# Shaping a nanobody against a polyketide synthase dehydratase domain

The target is a polyketide synthase dehydratase domain-containing protein from Xanthomonadales.

Target sequence: MDFVVDPSHPSLSGHFPGNPIVPGVVLLERVVAAIEQAHGPLSRMRLPQVKFLQPLLPGEAARIEIDGAAPRWRFRVLRGDALLASGDVVAGDAP

Starting nanobody, numbered sequentially: QWQLVESGGGLVQAGGSLRLSCTASGFTIPNFTPGWYRQTAGNEREWVAFILRRGLTVYADSVKGRFTISRDNAKNTVYLQMNSLKPEDTAVYYCAAFSDSRYGESWGQGTPVTVSS

Modelled complex:
Amino acid sequence: MDFVVDPSHPSLSGHFPGNPIVPGVVLLERVVAAIEQAHGPLSRMRLPQVKFLQPLLPGEAARIEIDGAAPRWRFRVLRGDALLASGDVVAGDAP
Amino acid sequence: QWQLVESGGGLVQAGGSLRLSCTASGFTIPNFTPGWYRQTAGNEREWVAFILRRGLTVYADSVKGRFTISRDNAKNTVYLQMNSLKPEDTAVYYCAAFSDSRYGESWGQGTPVTVSS
């Protein structure tokens, strides 16, 4: 699944907080959406391990690769061949 | 124009607890992915906890089991309950909310937390 985060910023009434980097939480929202697109809505989803390795800048093209099947998937977020983030998604009962 | 305001920071002894609050105006928290971040002196801002829109909570390993993120949509507020605080938790804590649509991010001004030994 490929995506680009729009480089737009808040209006003049908002303030620029500094160097814009796509937040890790935005990447994870995209990962969850990609899994649900392929496998339908999931309940009791957890991310037991998440690593952010390199930043994604707004406007850069990114790709999500998902391996596995219920109840456990592994994800990678890539820019070309560069690994930006990785981790696991688990669905089902909490420990 | 949209704003986030943090509160609840302060000085606490190790082993103690604090509850941070972050109230949003100009947008609603359910439409954005809220989170807590912290920054120690001389270091980059690091993530602490966030809630995905489906309610999934994610915690950094250093705080897992001790901190709890939650939200109250009626009050447009996100909380960070910090228990069993350690001196290593001393930092300025920031609330942030993000959208992956065409409008990027909002940050609060930060609330300092000092944990004394």

Nothing here has been measured: all structures and effects on binding are computed predictions.

## The CDRs around target Val25 and Glu29

Binder Thr33 touches target Val25 and hydrogen-bonds to Glu29, while binder Leu52 rests against target Leu28 and Glu29. If we make T33N/L52G, do we lose affinity? Yes, predicted affinity falls sharply, so the starting design remains the parent. The variant cannot be placed reliably, but glycine plausibly leaves a gap where leucine covered the helix.

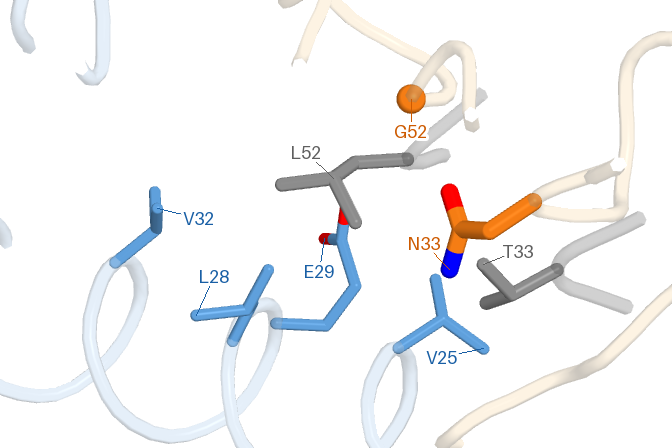
T33N/L52G beside target Val25, Leu28 and Glu29, with old side chains gray, new ones orange and target residues blue. Here and below, any dashes link polar atoms that lie close in one sampled model; only those that persist from model to model count as bonds in the text.

Binder Leu56 touches target Met45 and Leu47, Phe98 meets target Pro23 and Val25, and Asp100 pairs with target Arg30. After L56W/F98L/D100I, how well does this nanobody bind? Less well, the model predicts. Without a dependable structure, the effects of added bulk, a lost ring and a lost charge cannot be separated.

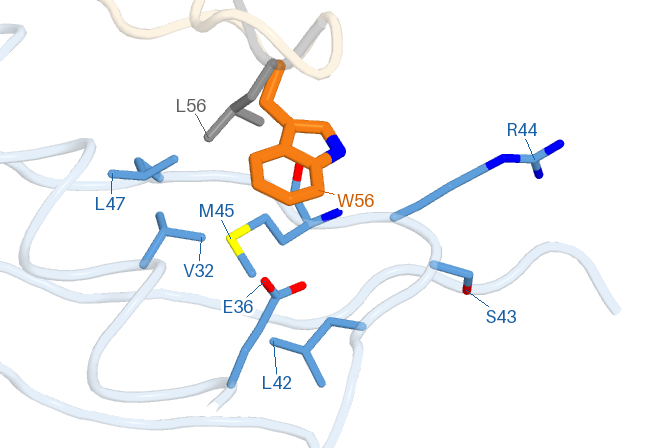
L56W near target Val32, Met45 and Leu47.

Binder Arg53 and Asp100 form salt bridges with target Glu29 and Arg30, respectively. Is R53Y/D100W likely to harm binding? Yes, the predicted harm is large. No clear binding mode emerges, though trading both charge pairs for bulky rings may suit this polar patch poorly.

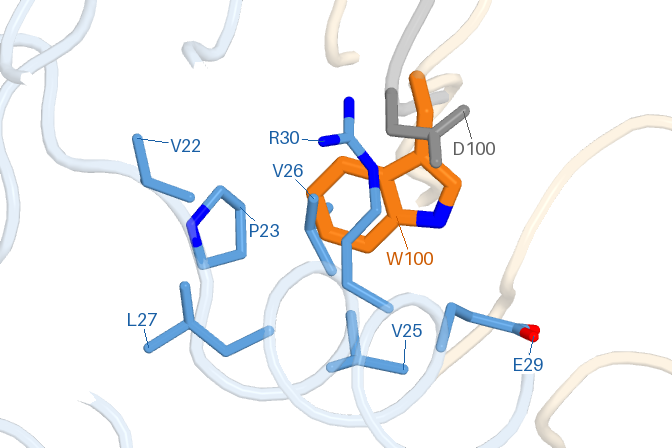
D100W laid onto the parent's pose, near target Val26, Glu29 and Arg30.

Binder Phe50 lies against target Val25 and Leu28, and Arg54 pairs with target Glu36. If we swap in F50M/R54H, does the binder hold on any differently? Yes, its predicted hold is much weaker. Its placement is uncertain, but methionine lacks the flat ring, and mostly neutral histidine is probably a poor partner for glutamate.

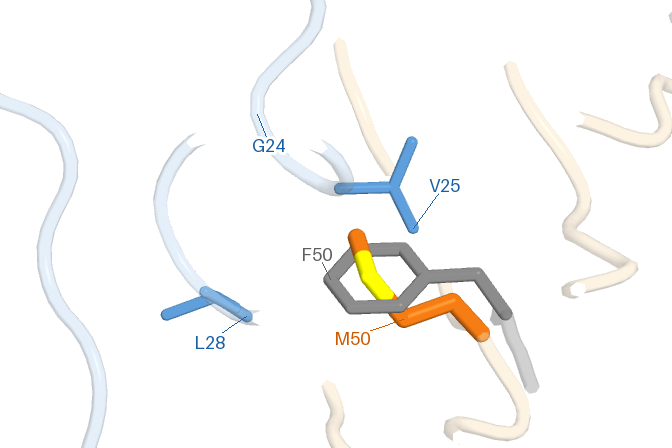
F50M beside target Gly24, Val25 and Leu28.

Binder Phe50 covers target Val25 and Leu28, Arg53 grips target Glu29, and Tyr103 has no steady partner. Does F50L/R53H/Y103S cost affinity? Yes, computed affinity falls. The new contacts are unresolved; reduced hydrophobic cover and a lost salt bridge are both possible causes.

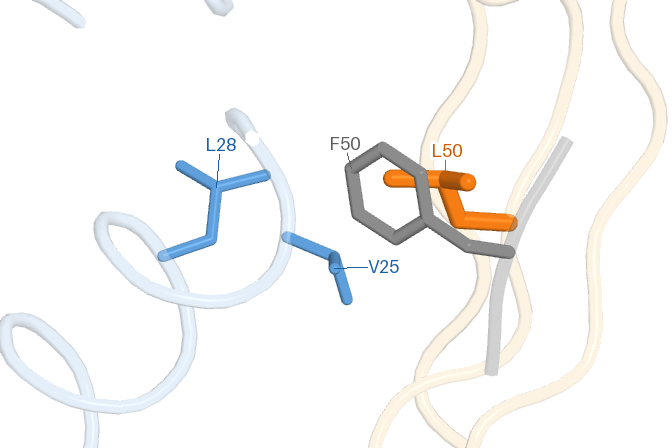
F50L beside target Val25 and Leu28.

Binder Thr33 meets target Val25 and Glu29, and Val58 touches target Leu47. How well does the nanobody bind after T33G/V58Y? Far less well, by prediction. There is no trustworthy geometry to inspect, but glycine may loosen CDR1, and tyrosine may crowd a site that fits valine.

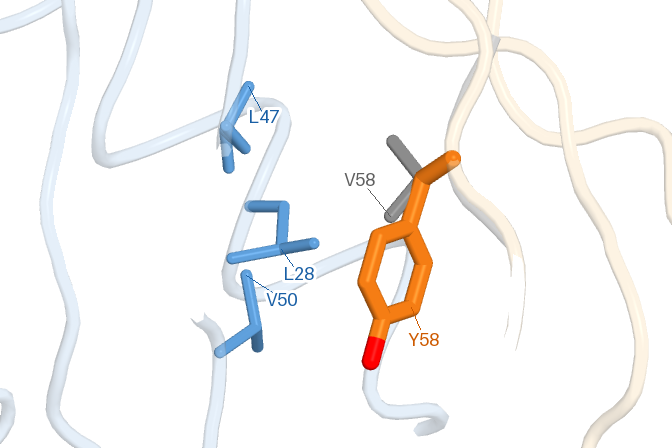
V58Y laid onto the parent's pose, near target Leu28, Leu47 and Val50.

## CDR2 and the hydrophobic patch by target Met45

Binder Leu56 sits against target Met45 and Leu47, while Ser101 makes no lasting contact. Is L56I/S101D likely to be harmful? No, it is predicted to help, and this variant becomes the parent. Ile56 touches target Val32 and Met45, and Asp101 has no steady partner. Isoleucine's branching may fit the patch better, although the added charge could also contribute.

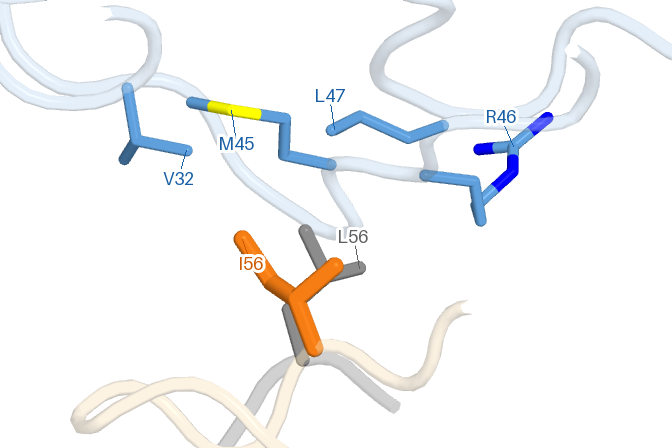
L56I among target Val32, Met45 and Leu47.

Binder Leu52 covers target Leu28 and Glu29, and Tyr103 remains unengaged. Does the L52A/Y103F variant hold on any differently? Yes, it loses some hold in the model. Ala52 only grazes target Glu29 and Val32, while Phe103 reaches target Val5 and Pro23. The binder shifts and its Thr33 loses contacts, suggesting that leucine's bulk helps seat it.

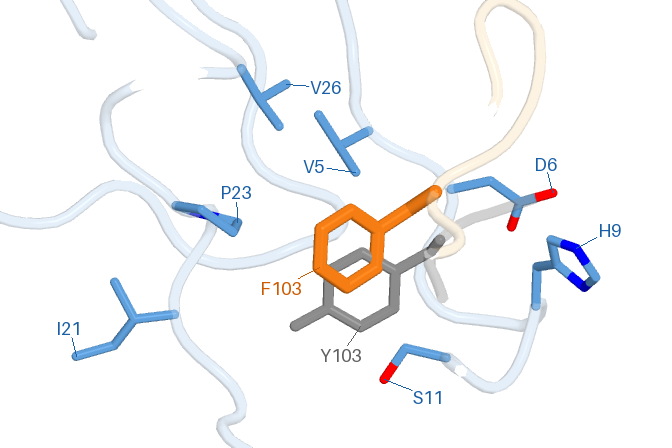
Y103F near target Val5, His9 and Pro23.

Binder Ile56 contacts target Val32 and Met45, whereas Tyr103 has no regular partner. If we make I56D/Y103R, do we lose affinity? Yes, predicted affinity drops steeply. Asp56 touches target Met45 and hydrogen-bonds to its backbone but leaves Val32, and Arg103 merely brushes target Pro10. Placing a carboxylate on this hydrophobic patch probably costs more than the hydrogen bond repays.

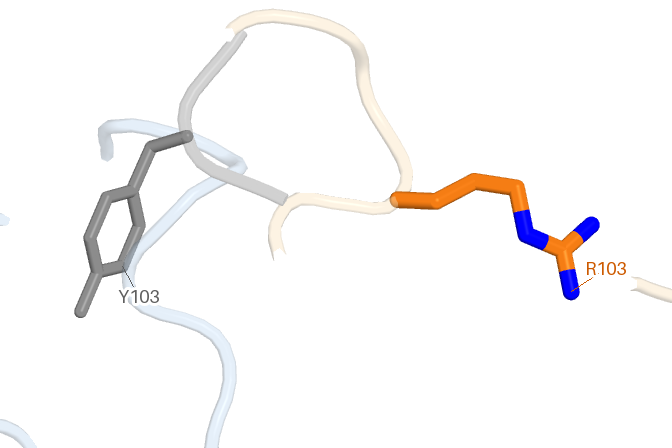
Y103R with the parent laid onto the new pose and no target residue near enough to draw.

## CDR1 and CDR3 along the target helix

Binder Thr33 touches target Val25 and hydrogen-bonds to Glu29. Binder Phe98 covers target Pro23 and Val25, and Asp100 meets target Val26 and pairs with Arg30. After T33A/F98H/D100V, how well does it bind? Better, the model predicts, and all three substitutions enter the parent.

Ala33 still touches target Val25, and His98 keeps phenylalanine's partners. Val100 lies against target Glu29 and hydrogen-bonds through its own backbone to target Arg30. The old hydrogen bond and salt bridge thus appear dispensable here, perhaps because they scarcely repaid the cost of shedding water.

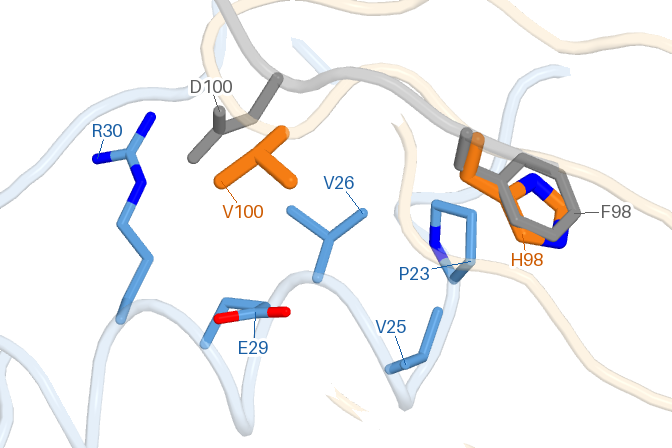
F98H/D100V beside target Pro23, Val25, Glu29 and Arg30.

Binder Pro34 skims target Val25, and Leu52 rests on target Leu28 and Glu29. Is P34V/L52D likely to harm binding? Yes, severely, according to the prediction. The complex is poorly defined, but aspartate would replace a hydrophobic contact with a negative charge beside target Glu29, probably repelling it.

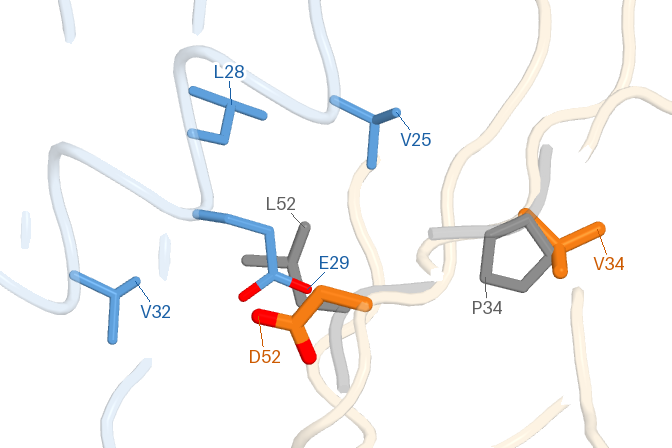
P34V/L52D laid onto the parent's pose, near target Val25, Leu28 and Glu29.

Binder His98 covers target Pro23 and Val25, while Ser99 just reaches target Val26. If we swap in H98L/S99Y, does the hold change? Yes, it is predicted to weaken. Leu98 keeps the same partners, Tyr99 finds no stable one, and Val100 loses its hydrogen bond to target Arg30. Position 98 may prefer a flat ring, or tyrosine may disturb the loop.

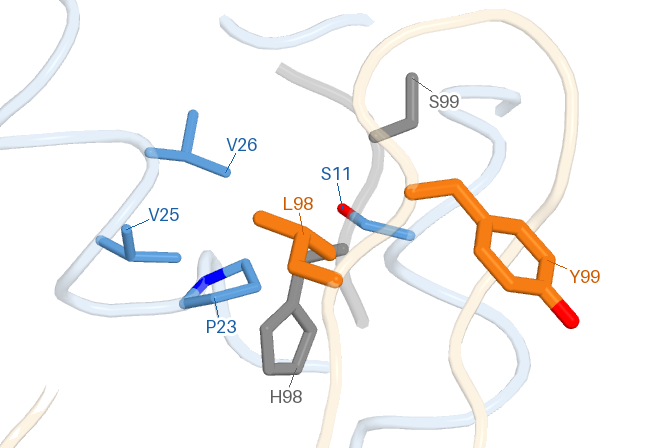
H98L/S99Y near target Pro23, Val25 and Val26.

## The rims: the target's N-terminal loop and Glu36

Binder Arg102 lightly touches target Val5, Asp6, Ser8 and His9, and Gly104 grazes target Leu12. Do we lose affinity with R102K/G104Y? No, predicted affinity is about the same, and the parent stays. Lys102 brushes target Val5 and Asp6, while Tyr104 lies against target Leu12 and Ser13. The added contact brings no evident gain.

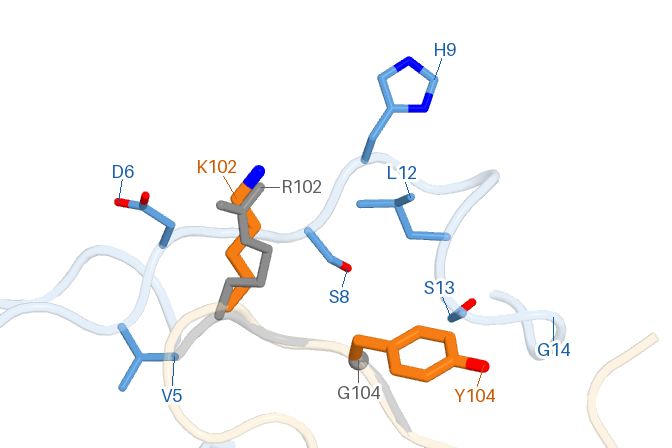
R102K/G104Y near target Val5, Asp6, Leu12 and Ser13.

Binder Arg54 touches target Val32 and pairs with Glu36, and Arg102 skims the target's N-terminal loop. Binder Tyr103 now meets target Pro7, Pro20 and Pro58 and bonds backbone to backbone with Asp6. How well does R54F/R102W/Y103L bind? Less well, in the model.

Phe54 touches target Val32 and Glu36, Trp102 reaches target His9 and the helix around Val26, and Leu103 makes only glancing contacts. The binder shifts, and its new packing probably cannot replace the salt bridge and loop contacts.

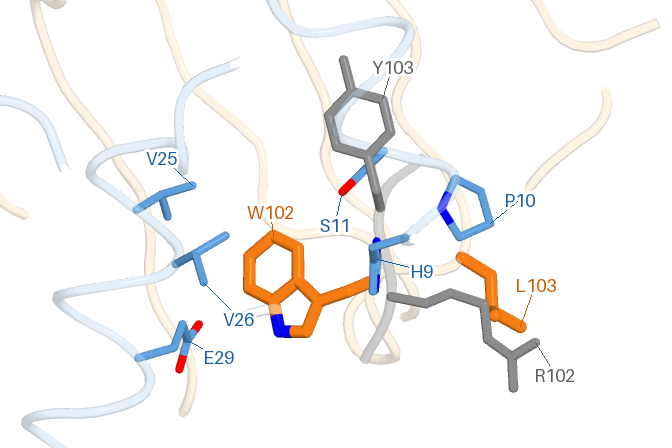
R102W/Y103L near target His9, Val26 and Glu29, with the parent laid onto the new pose.

Binder Pro34 grazes target Val25, while Arg54 meets target Val32 and Glu36. Is P34L/R54K likely to be harmful? No, a benefit is predicted, and this becomes the parent. Leu34 still hardly reaches target Val25, and Lys54 keeps the Glu36 salt bridge. Binder Ala33 gains contact with target Glu29, and Leu52 with target Val25, so the pair may seat the helix more snugly.

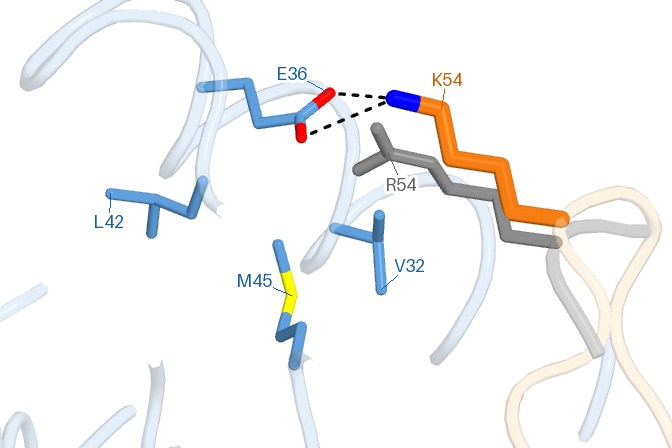
R54K near target Val32 and Glu36.

Binder Ala33 fits against target Val25 and Glu29, and Tyr103 engages target Asp6, Pro7, Ser8, Pro20 and Pro58. Does A33R/Y103N hold on any differently? Yes, its computed hold is far weaker. Arg33 adds a salt bridge to target Glu29, while Asn103 exchanges tyrosine's contacts for hydrogen bonds to target Ser8 and Asn19. Lost packing at 103 or crowding at 33 may outweigh these polar gains.

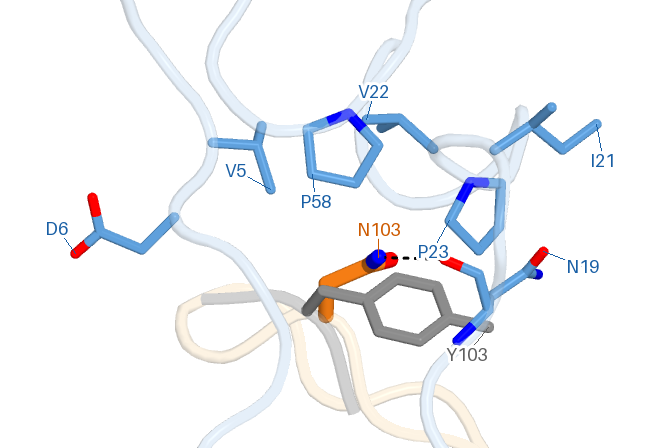
Y103N near target Asp6, Asn19 and Pro58.

Binder Arg53 pairs with target Glu29, Ser99 brushes target Val26, and Tyr103 lies among the target's prolines. If we make R53N/S99M/Y103I, do we lose affinity? Yes, predicted affinity falls. Asn53 keeps the backbone hydrogen bond to target Glu29 but loses the salt bridge, a plausible cause. Met99 reaches target Leu12, and Ile103 nestles against target Val5, Pro7, Gly18, Val22 and Pro58.

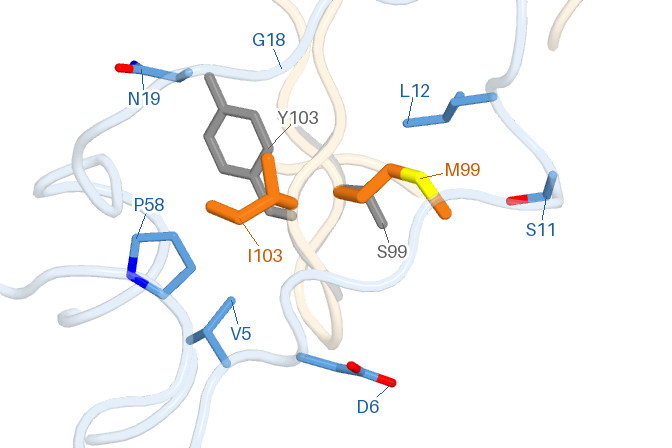
S99M/Y103I near target Val5, Leu12, Gly18 and Pro58.

Binder Ser99 again starts at the edge of target Val26, and Tyr103 against the target's prolines. After S99R/Y103I, how well does it bind? About as well as before, by prediction, so the parent stays. Arg99 skims target His9 and Val26, while Ile103 keeps hydrophobic packing and the backbone bond to target Asp6. Isoleucine thus seems tolerated, which points to R53N or S99M in the previous round.

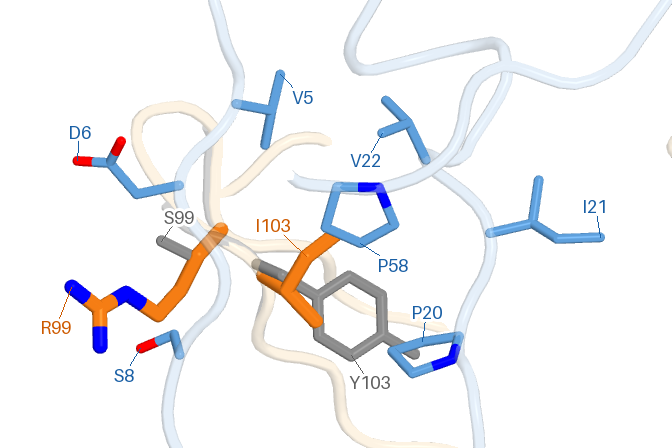
S99R/Y103I near target Val5, Asp6, Val22 and Pro58.

## The whole interface

The best design carries T33A/P34L/R54K/L56I/F98H/D100V/S101D and is predicted to bind far better than the start.

Its sequence: QWQLVESGGGLVQAGGSLRLSCTASGFTIPNFALGWYRQTAGNEREWVAFILRKGITVYADSVKGRFTISRDNAKNTVYLQMNSLKPEDTAVYYCAAHSVDRYGESWGQGTPVTVSS

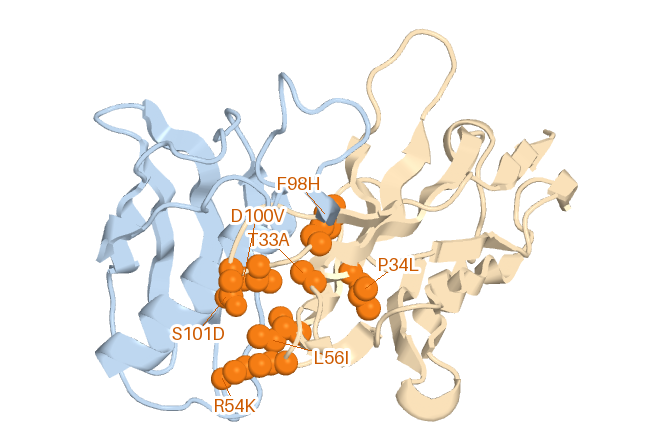
The final complex, with the target pale blue, the binder pale orange and side chains that differ from the start as orange spheres.

Every round combines substitutions, so preferences at single positions are inferences. The predictions favor a hydrophobic CDR2 face, with binder Phe50, Leu52, Ile56 and Val58 covering target Val25, Leu28, Val32, Met45 and Leu47. Positive side chains at binder 53 and 54 pair with target Glu29 and Glu36. The binder's framework adds Trp47 against target Phe52 and Asp61 opposite target Lys51.

They also favor a small residue at binder 33, a ring at 98 over target Pro23 and Val25, and a compact valine at 100. Binder 103 suits tyrosine or isoleucine, with its backbone bonded to target Asp6. The changes to avoid are shrinking 50 or 52, putting acids at 52 or 56, removing the charge at 53 or 54, and giving up hydrophobic packing for extra polar bonds.